Student: The target is a DUF4180 domain-containing protein from Bacteroidota, with this sequence: MIKYHTTDNNIKIAEITDKNIRIATPDDALELFANLDEPSCNRIVVRESNLNNDFFDLKTKIAGEILQKFSNYKVKLAIIGDFTKYKSRSLQDFIRESNRGRTVFFADDLDSALSKLGKL

The starting design is a 67-residue minibinder: SKEEEYERQIEQAEQERRELRASIDRKEAAGREEDEEEIERLQFQALLVLLLIFALDQLLEAERAKQ

Structure prediction before any mutation:
């Protein structure tokens, strides 16, 4: 299930509300893009639970490959979760740098995710 | 050794990360509208370098645990 939000400045954002939707491979991202309400939506909110538990493990090329699809297709992403649980300094640096950019955001709730994506 | 190889790769990737951040900062300070797409590209490239550093950190940690 995909729920659509429209911001005050008329930006359409797709929230993935189905907990069974998994974005585990780059092809999963492409399938998700095909299901968006084109052309009015290029901004997606998911939850950490929609990603594989191993999204950030030592096979990070999966994460990079998935995020590369978002970048290539100009689709912006916000991920809702509790990211303070990750103790790695390098992963916290990645999250911090991501939140300074314009492509991928790590947020702790839906309102923050929608706010970040709406301001792009 | 594998440990030394991972440490070398991390140092190289950290240097690339610093260079990317410096380039982004210069272009943002210049404020030129024509640089906006390039800034976005560089920011994403920096994110990919950071993911590499995280992966290398995990490999190094695993290698050290074999003691």
């Amino acid at each position: 299930m995909i729920k659509y939000h429209t911001t005050d400045n008329n930006i359409k954002i797709a929230e993935i509300t189905d907990k069974n939707i998994r974005i585990a491979t780059p092809d999963d991202a492409l399938e998700l893009f095909a299901n968006l309400d084109e052309p009015s939506c290029n901004r997606i909110v998911v939850r950490e639970s929609n990603l594989n538990n191993d999204f950030f493990d030592l096979k990070t090329k999966i994460a990079g490959e998935i995020l590369q699809k978002f970048s290539n297709y100009k689709v912006k992403l916000a991920i809702i979760g509790d990211f303070t649980k990750y103790k790695s300094r390098s992963l916290q640096d990645f999250i911090r740098e991501s939140n300074r950019g314009r492509t991928v955001f790590f947020a702790d709730d839906l309102d923050s995710a929608l706010s970040k994506l709406g301001k792009l | 050794s594998k440990e030394e190889e991972y440490e070398r790769q991390i140092e190289q990737a950290e240097q690339e990360r610093r260079e990317l951040r410096a380039s982004i900062d210069r272009k943002e300070a210049a404020g030129r509208e024509e640089d906006e797409e390039e800034i976005e590209r560089l920011q994403f490239q920096a994110l990919l370098v950071l993911l590499l550093i995280f992966a290398l950190d995990q490999l190094l940690e695993a290698e050290r645990a074999k003691q």

Where do they meet?

Tutor: The binder's second helix lies across a mainly helical target surface that includes Leu58, Ala63, Gly64, Leu67 and Phe94. Charged target residues such as Lys76, Asp93 and Glu97 border it, and the binder's first helix reaches the latter two. Every structure and binding effect here is computed by structure prediction, not measured.

Student: What does I53S do?

Tutor: Ile53, on the second helix, only grazes the target's Ser90. The change is predicted to be very damaging. Serine grazes the same residue, so the contacts don't explain it; perhaps isoleucine supports the binder's own fold.

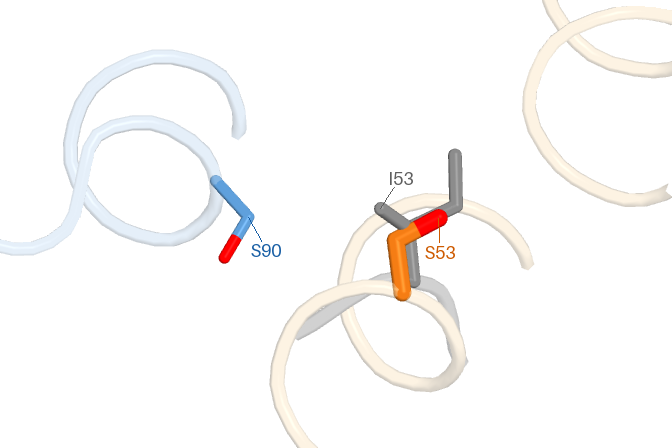
I53S beside target Ser90, with the old side chain gray, the new one orange and the target blue. Each close-up shows one of several predicted models, with close polar atoms joined by dashes; some don't hold up in repeat predictions, and the text doesn't count them.

Student: And L48A?

Tutor: Leu48 rests against the target's Gly64. Shortening it is expected to hurt. Alanine makes no lasting contact, probably because it cannot reach across the space that glycine leaves open.

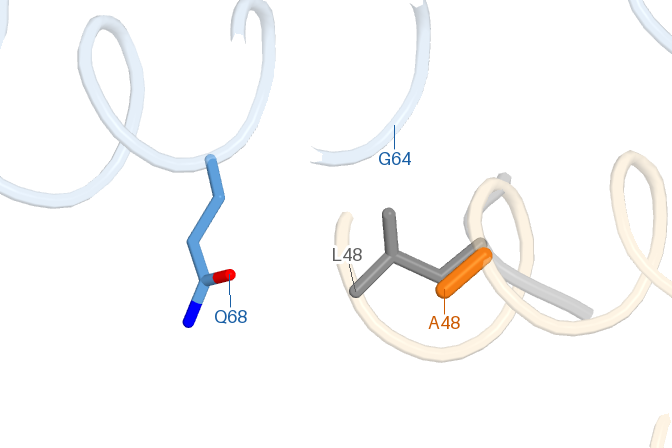
L48A with target Gly64 and Gln68.

Student: What about F44L with L50V?

Tutor: Phe44 lies against the target's Leu67, Gln68 and Ser71, and Leu50 against its Asp93, Phe94 and Glu97. The modelled interface deteriorates sharply, and the binder has no reliable placement. Both side chains shrink, which may loosen the packing, but their effects cannot be separated.

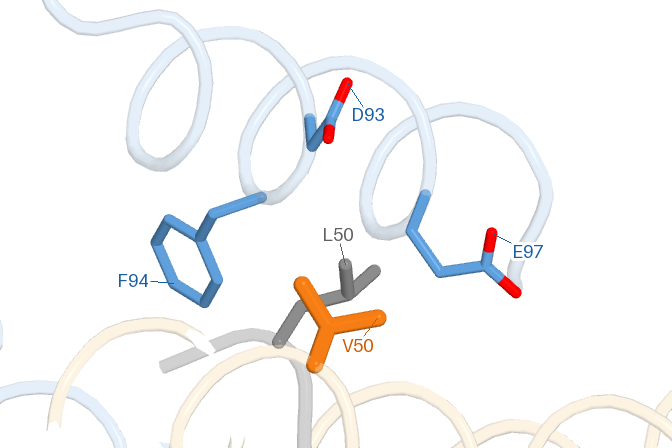
L50V with target Asp93, Phe94 and Glu97.

Student: How does R21D fare?

Tutor: Arg21, on the first helix, forms a salt bridge with the target's Glu97, though it also sits near the target's Arg100. Reversing its charge is computed to be highly unfavorable. Asp21 holds no contact, and binder Leu50 leaves target Asp93. A new bridge from binder Glu40 to target Arg102 apparently cannot make up for those losses.

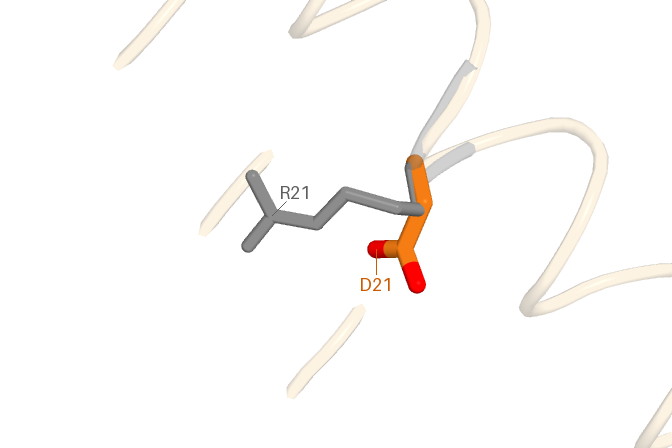
R21D, with the old binder overlaid on the new pose and no target residue near enough to draw.

Student: What happens with L51I?

Tutor: Leu51 nestles against the target's Ala63 and Phe94, with a backbone hydrogen bond to its Thr60. This variant is predicted to bind much more weakly. Ile51 keeps only Phe94, and binder Phe54 loses target Phe56. Branching next to the backbone probably gives the wrong shape for this spot.

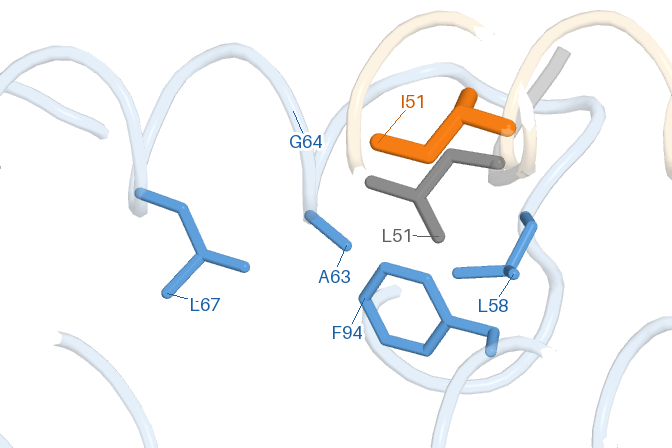
L51I with target Leu58, Ala63, Gly64, Leu67 and Phe94.

Student: And L50E?

Tutor: Leu50 touches the target's Asp93, Phe94 and Glu97. Glutamate is expected to hurt badly, and no dependable binding arrangement emerges. It likely brings negative charge between two acidic residues while removing nonpolar cover from Phe94.

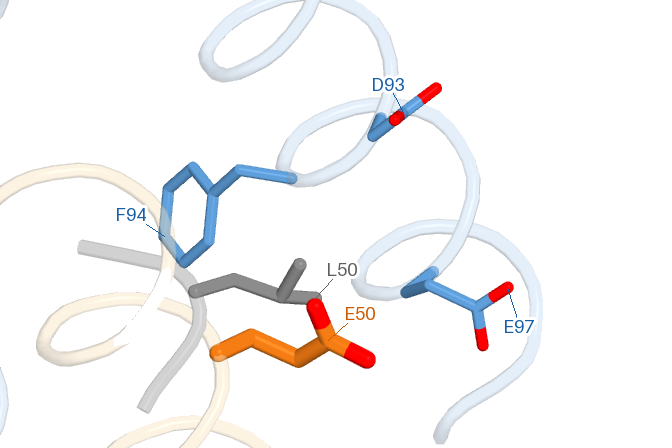
L50E with target Asp93, Phe94 and Glu97.

Student: What does L51R do?

Tutor: It replaces the leucine lying on the target's Ala63 and Phe94. The change is predicted to be severely damaging, leaving the binder's position uncertain. A long, charged side chain is presumably costly to bury in this nonpolar patch.

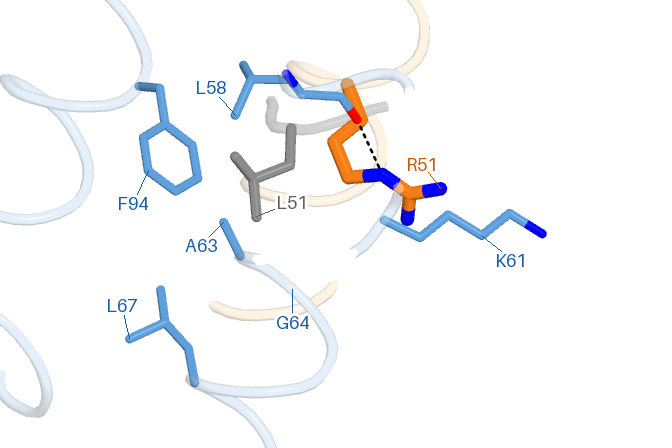
L51R amid target Leu58, Lys61, Ala63, Gly64, Leu67 and Phe94.

Student: How about L48M?

Tutor: Leu48 contacts the target's Gly64. With methionine, the modelled interface improves, and this variant becomes the parent. Met48 settles against the target's Leu67, suggesting that a longer, flexible chain reaches a better hydrophobic partner.

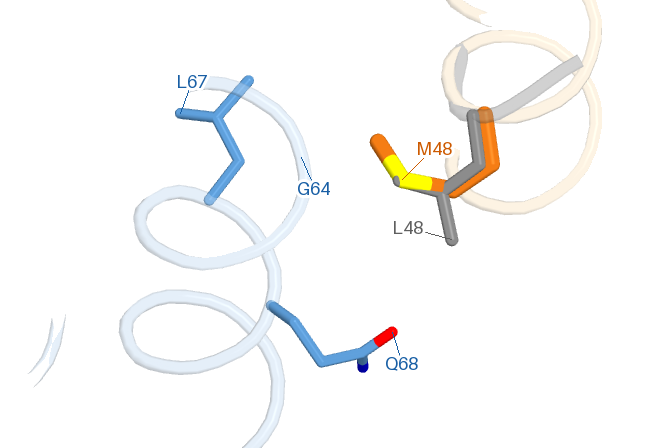
L48M with target Gly64, Leu67 and Gln68.

Student: And E14Y?

Tutor: Glu14, on the first helix, sits near the target's similarly charged Asp93. Tyrosine is predicted to be tolerated, without a gain, so the parent stays. Tyr14 finds no stable partner, although binder Arg17 gains a bridge to target Glu97. The repulsion it removes seems to matter little.

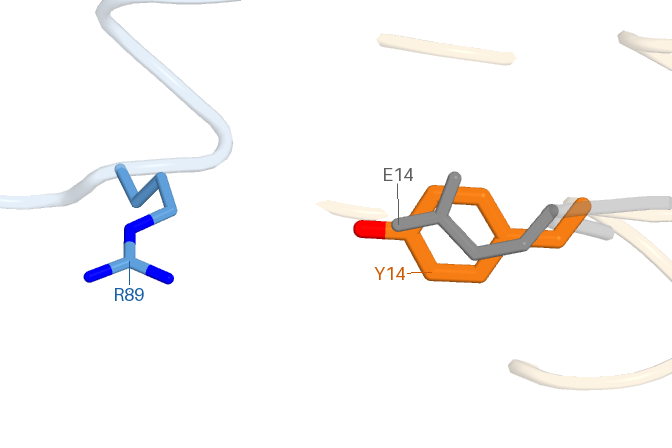
E14Y with target Arg89.

Student: What about L51W with F54R?

Tutor: Leu51 contacts the target's Ala63 and Phe94, while Phe54 lies among its Phe56, Leu58, Ser88, Ser90 and Leu91. The pair is computed to be strongly unfavorable, with no credible placement for the binder. Tryptophan may be too bulky, or arginine too polar, or both.

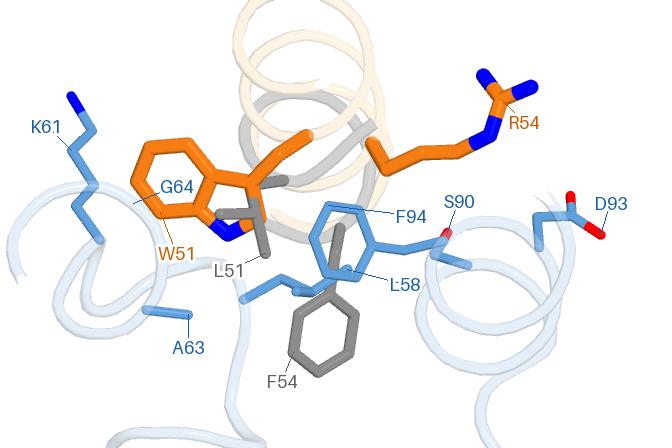
L51W and F54R with nearby target residues, including Leu58, Ala63, Ser90 and Phe94.

Student: How does L47D fare?

Tutor: Leu47 covers the target's Phe94, Glu97 and Ser98. Binding is predicted to be far weaker, and the complex has no well-defined arrangement. Aspartate probably strips hydrophobic contact from Phe94 and repels Glu97.

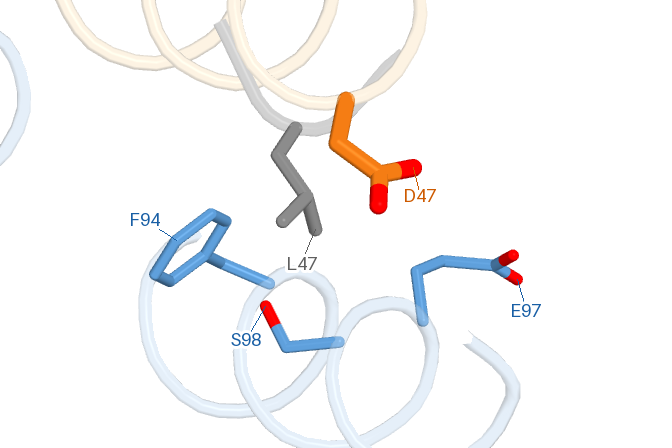
L47D with target Phe94, Glu97 and Ser98.

Student: And M48Y?

Tutor: The parent's Met48 leans on the target's Leu67. The modelled interface deteriorates greatly. Tyr48 meets Gly64 instead, and binder Phe54 loses the target's Phe56, Ser88 and Leu91. The rigid ring may disturb how the helix sits.

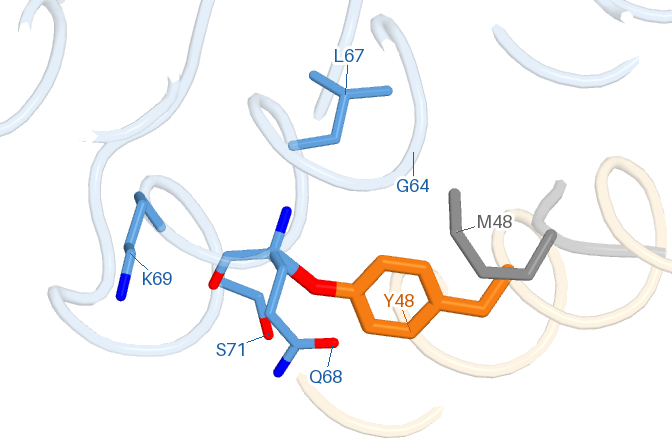
M48Y with target Gly64, Leu67, Gln68, Lys69 and Ser71.

Student: What do E14Q and Q58D do together?

Tutor: Glu14 is near the target's Asp93, and the binder's Gln58 just brushes the target's Leu58. The pair is predicted to be advantageous, and both changes enter the parent. Gln14 has no regular partner, while Asp58 touches target Lys59 and hydrogen-bonds to target Ser90. The binder also shifts, taking its Phe44 from the target's Leu67 and Gln68 to Phe70 and Thr103. The new polar contact may help, but neither change is tested alone.

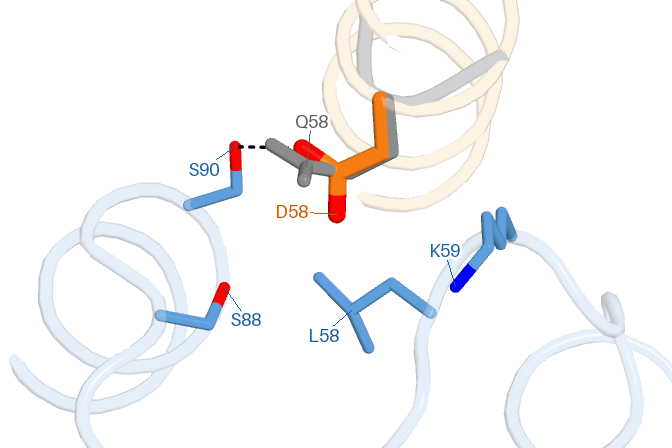
Q58D with target Leu58, Lys59, Ser88 and Ser90, the old binder overlaid on the new pose.

Student: What about Q43E?

Tutor: Gln43, on the second helix, hydrogen-bonds to the target's Arg102. This variant is predicted to bind more tightly and becomes the parent. Glu43 forms a salt bridge with that arginine, as do binder Glu36 and Glu40. An acidic cluster seems to suit this positively charged loop residue.

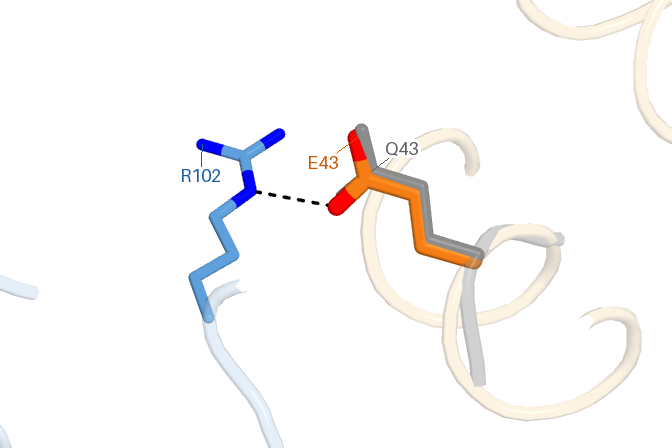
Q43E with target Arg102.

Student: And E37N?

Tutor: Glu37 makes a salt bridge with the target's Lys74. The change is computed to be neutral, and the parent is kept. Asn37 has no persistent contact, so the bridge probably adds little, as is common for solvent-exposed pairs.

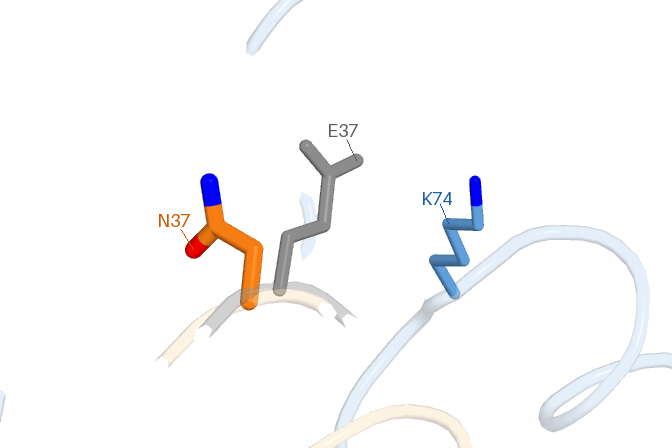
E37N with target Lys74.

Student: How do M48N and A55F fare?

Tutor: Met48 now lies on the target's Leu67 and Gln68, and Ala55 skims its Leu58, Lys59 and Lys61. Together the changes are expected to hurt considerably. Asn48 hydrogen-bonds to Gln68 but gives up Leu67, and Phe55 meets both lysines. Binder Leu51 loses target Gly64, and binder Asp58 its bond to target Ser90. Lost hydrophobic contact or added bulk could be responsible.

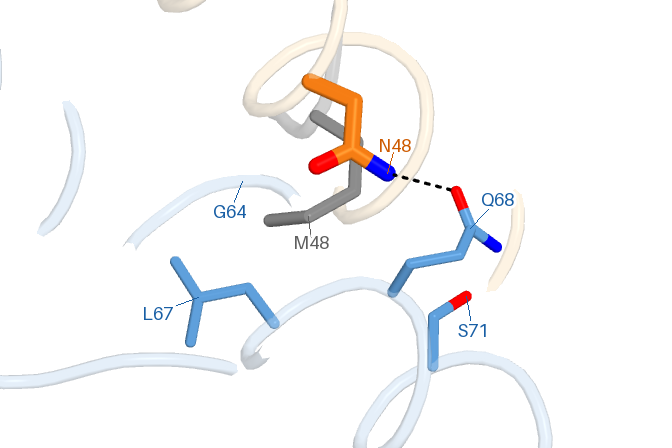
M48N with target Gly64, Leu67, Gln68 and Ser71.

Student: What about E43Y with M48L?

Tutor: Glu43 bridges to the target's Arg102, and Met48 contacts its Leu67 and Gln68. The combination is predicted to be tolerated but no better, so it isn't carried forward. Leu48 keeps methionine's partners, and Tyr43 lies against the target's Gly101 and Arg102. That arginine loses binder Glu40 but gains binder Glu28. Ring packing may stand in for charge pairing, though the two changes could also offset each other.

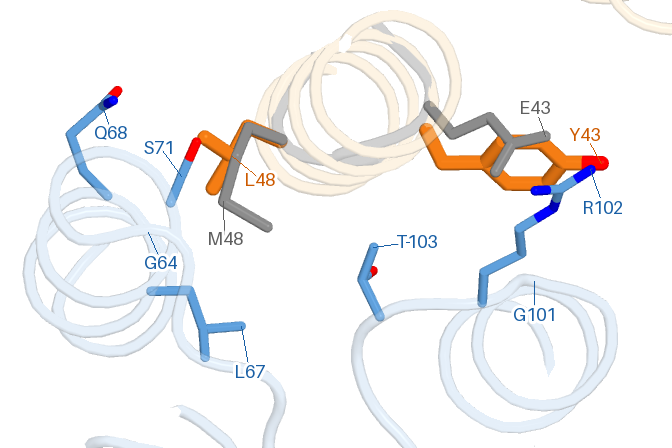
M48L and E43Y with nearby target residues, including Leu67, Gln68, Gly101 and Arg102.

Student: And F54H with A55G?

Tutor: Phe54 now sits on the target's Ser90, Asp93 and Phe94, while Ala55 lightly touches its Leu58, Lys59 and Lys61. The pair is computed to be very unfavorable. His54 contacts Leu58, Ser90 and Phe94, Gly55 remains marginal, and binder Glu36 and Glu40 lose their bridges to target Arg102. Histidine is more polar and glycine tends to destabilize helices, so either could contribute.

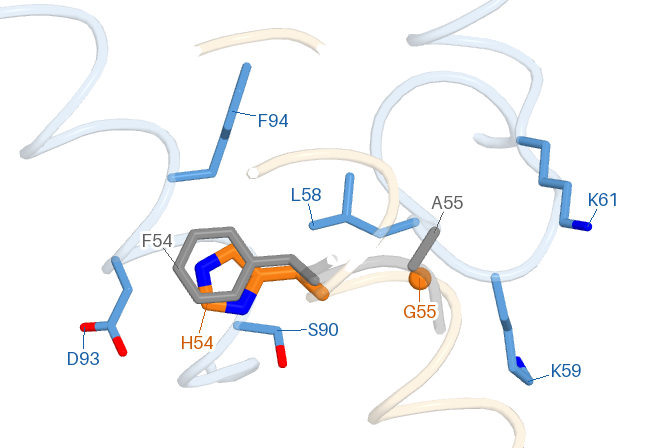
F54H and A55G with target Leu58, Lys59, Lys61, Ser90, Asp93 and Phe94.

Student: What happens with F44E and D58Y?

Tutor: Phe44 fits against the target's Phe70, Ser71, Thr103 and Val104, and Asp58 engages its Lys59 and Ser90. The changes are predicted to be highly damaging, and the binder finds no convincing position. Putting charge in a largely nonpolar site is a plausible cause, but so is replacing Asp58 with a large ring.

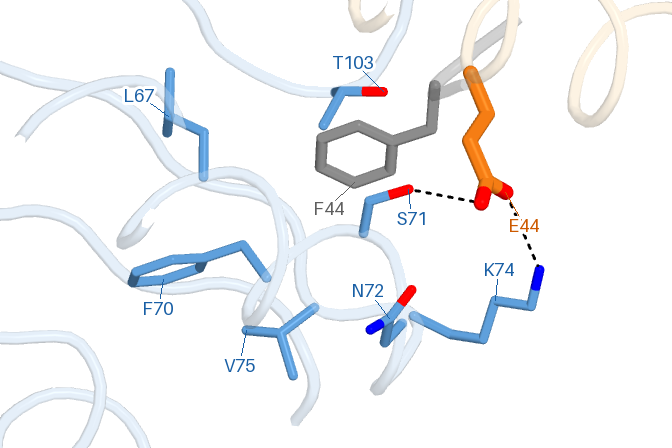
F44E with nearby target residues, including Phe70, Ser71 and Thr103.

Student: Which design comes out best overall?

Tutor: The one carrying E14Q, Q43E, L48M and Q58D. It is predicted to bind much more tightly than the start, with a confidently modelled interface. Its sequence is: SKEEEYERQIEQAQQERRELRASIDRKEAAGREEDEEEIERLEFQALMVLLLIFALDDLLEAERAKQ

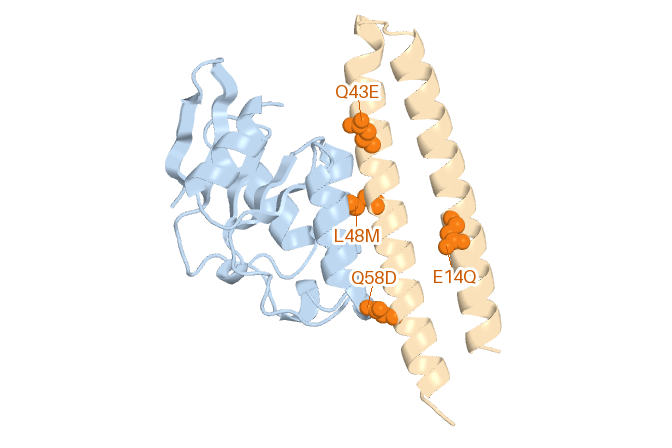
The final complex, with the target pale blue, the binder pale orange and side chains that differ from the start as orange spheres.

Student: So what does this target want from a binder?

Tutor: The predictions favor a hydrophobic helix face with acidic ends. Binder Leu47, Leu51 and Phe54 surround the target's Phe94, with Leu50 alongside, and Phe44 reaches the target's Phe70 and Val104. The evidence for the two phenylalanines comes only from paired changes. Position 51 seems to need leucine's particular shape, while position 48 suits a flexible nonpolar chain reaching target Leu67, preferably methionine.

At the edges, the predictions favor Glu43 with neighboring glutamates facing target Arg102, and Asp58, introduced together with Gln14, by target Lys59 and Ser90. Binder positions 14 and 37 look permissive. They argue against charge at 47, 50 or 51, alanine or tyrosine at 48, aspartate in place of Arg21, and serine in place of Ile53, even though that isoleucine hardly meets the target.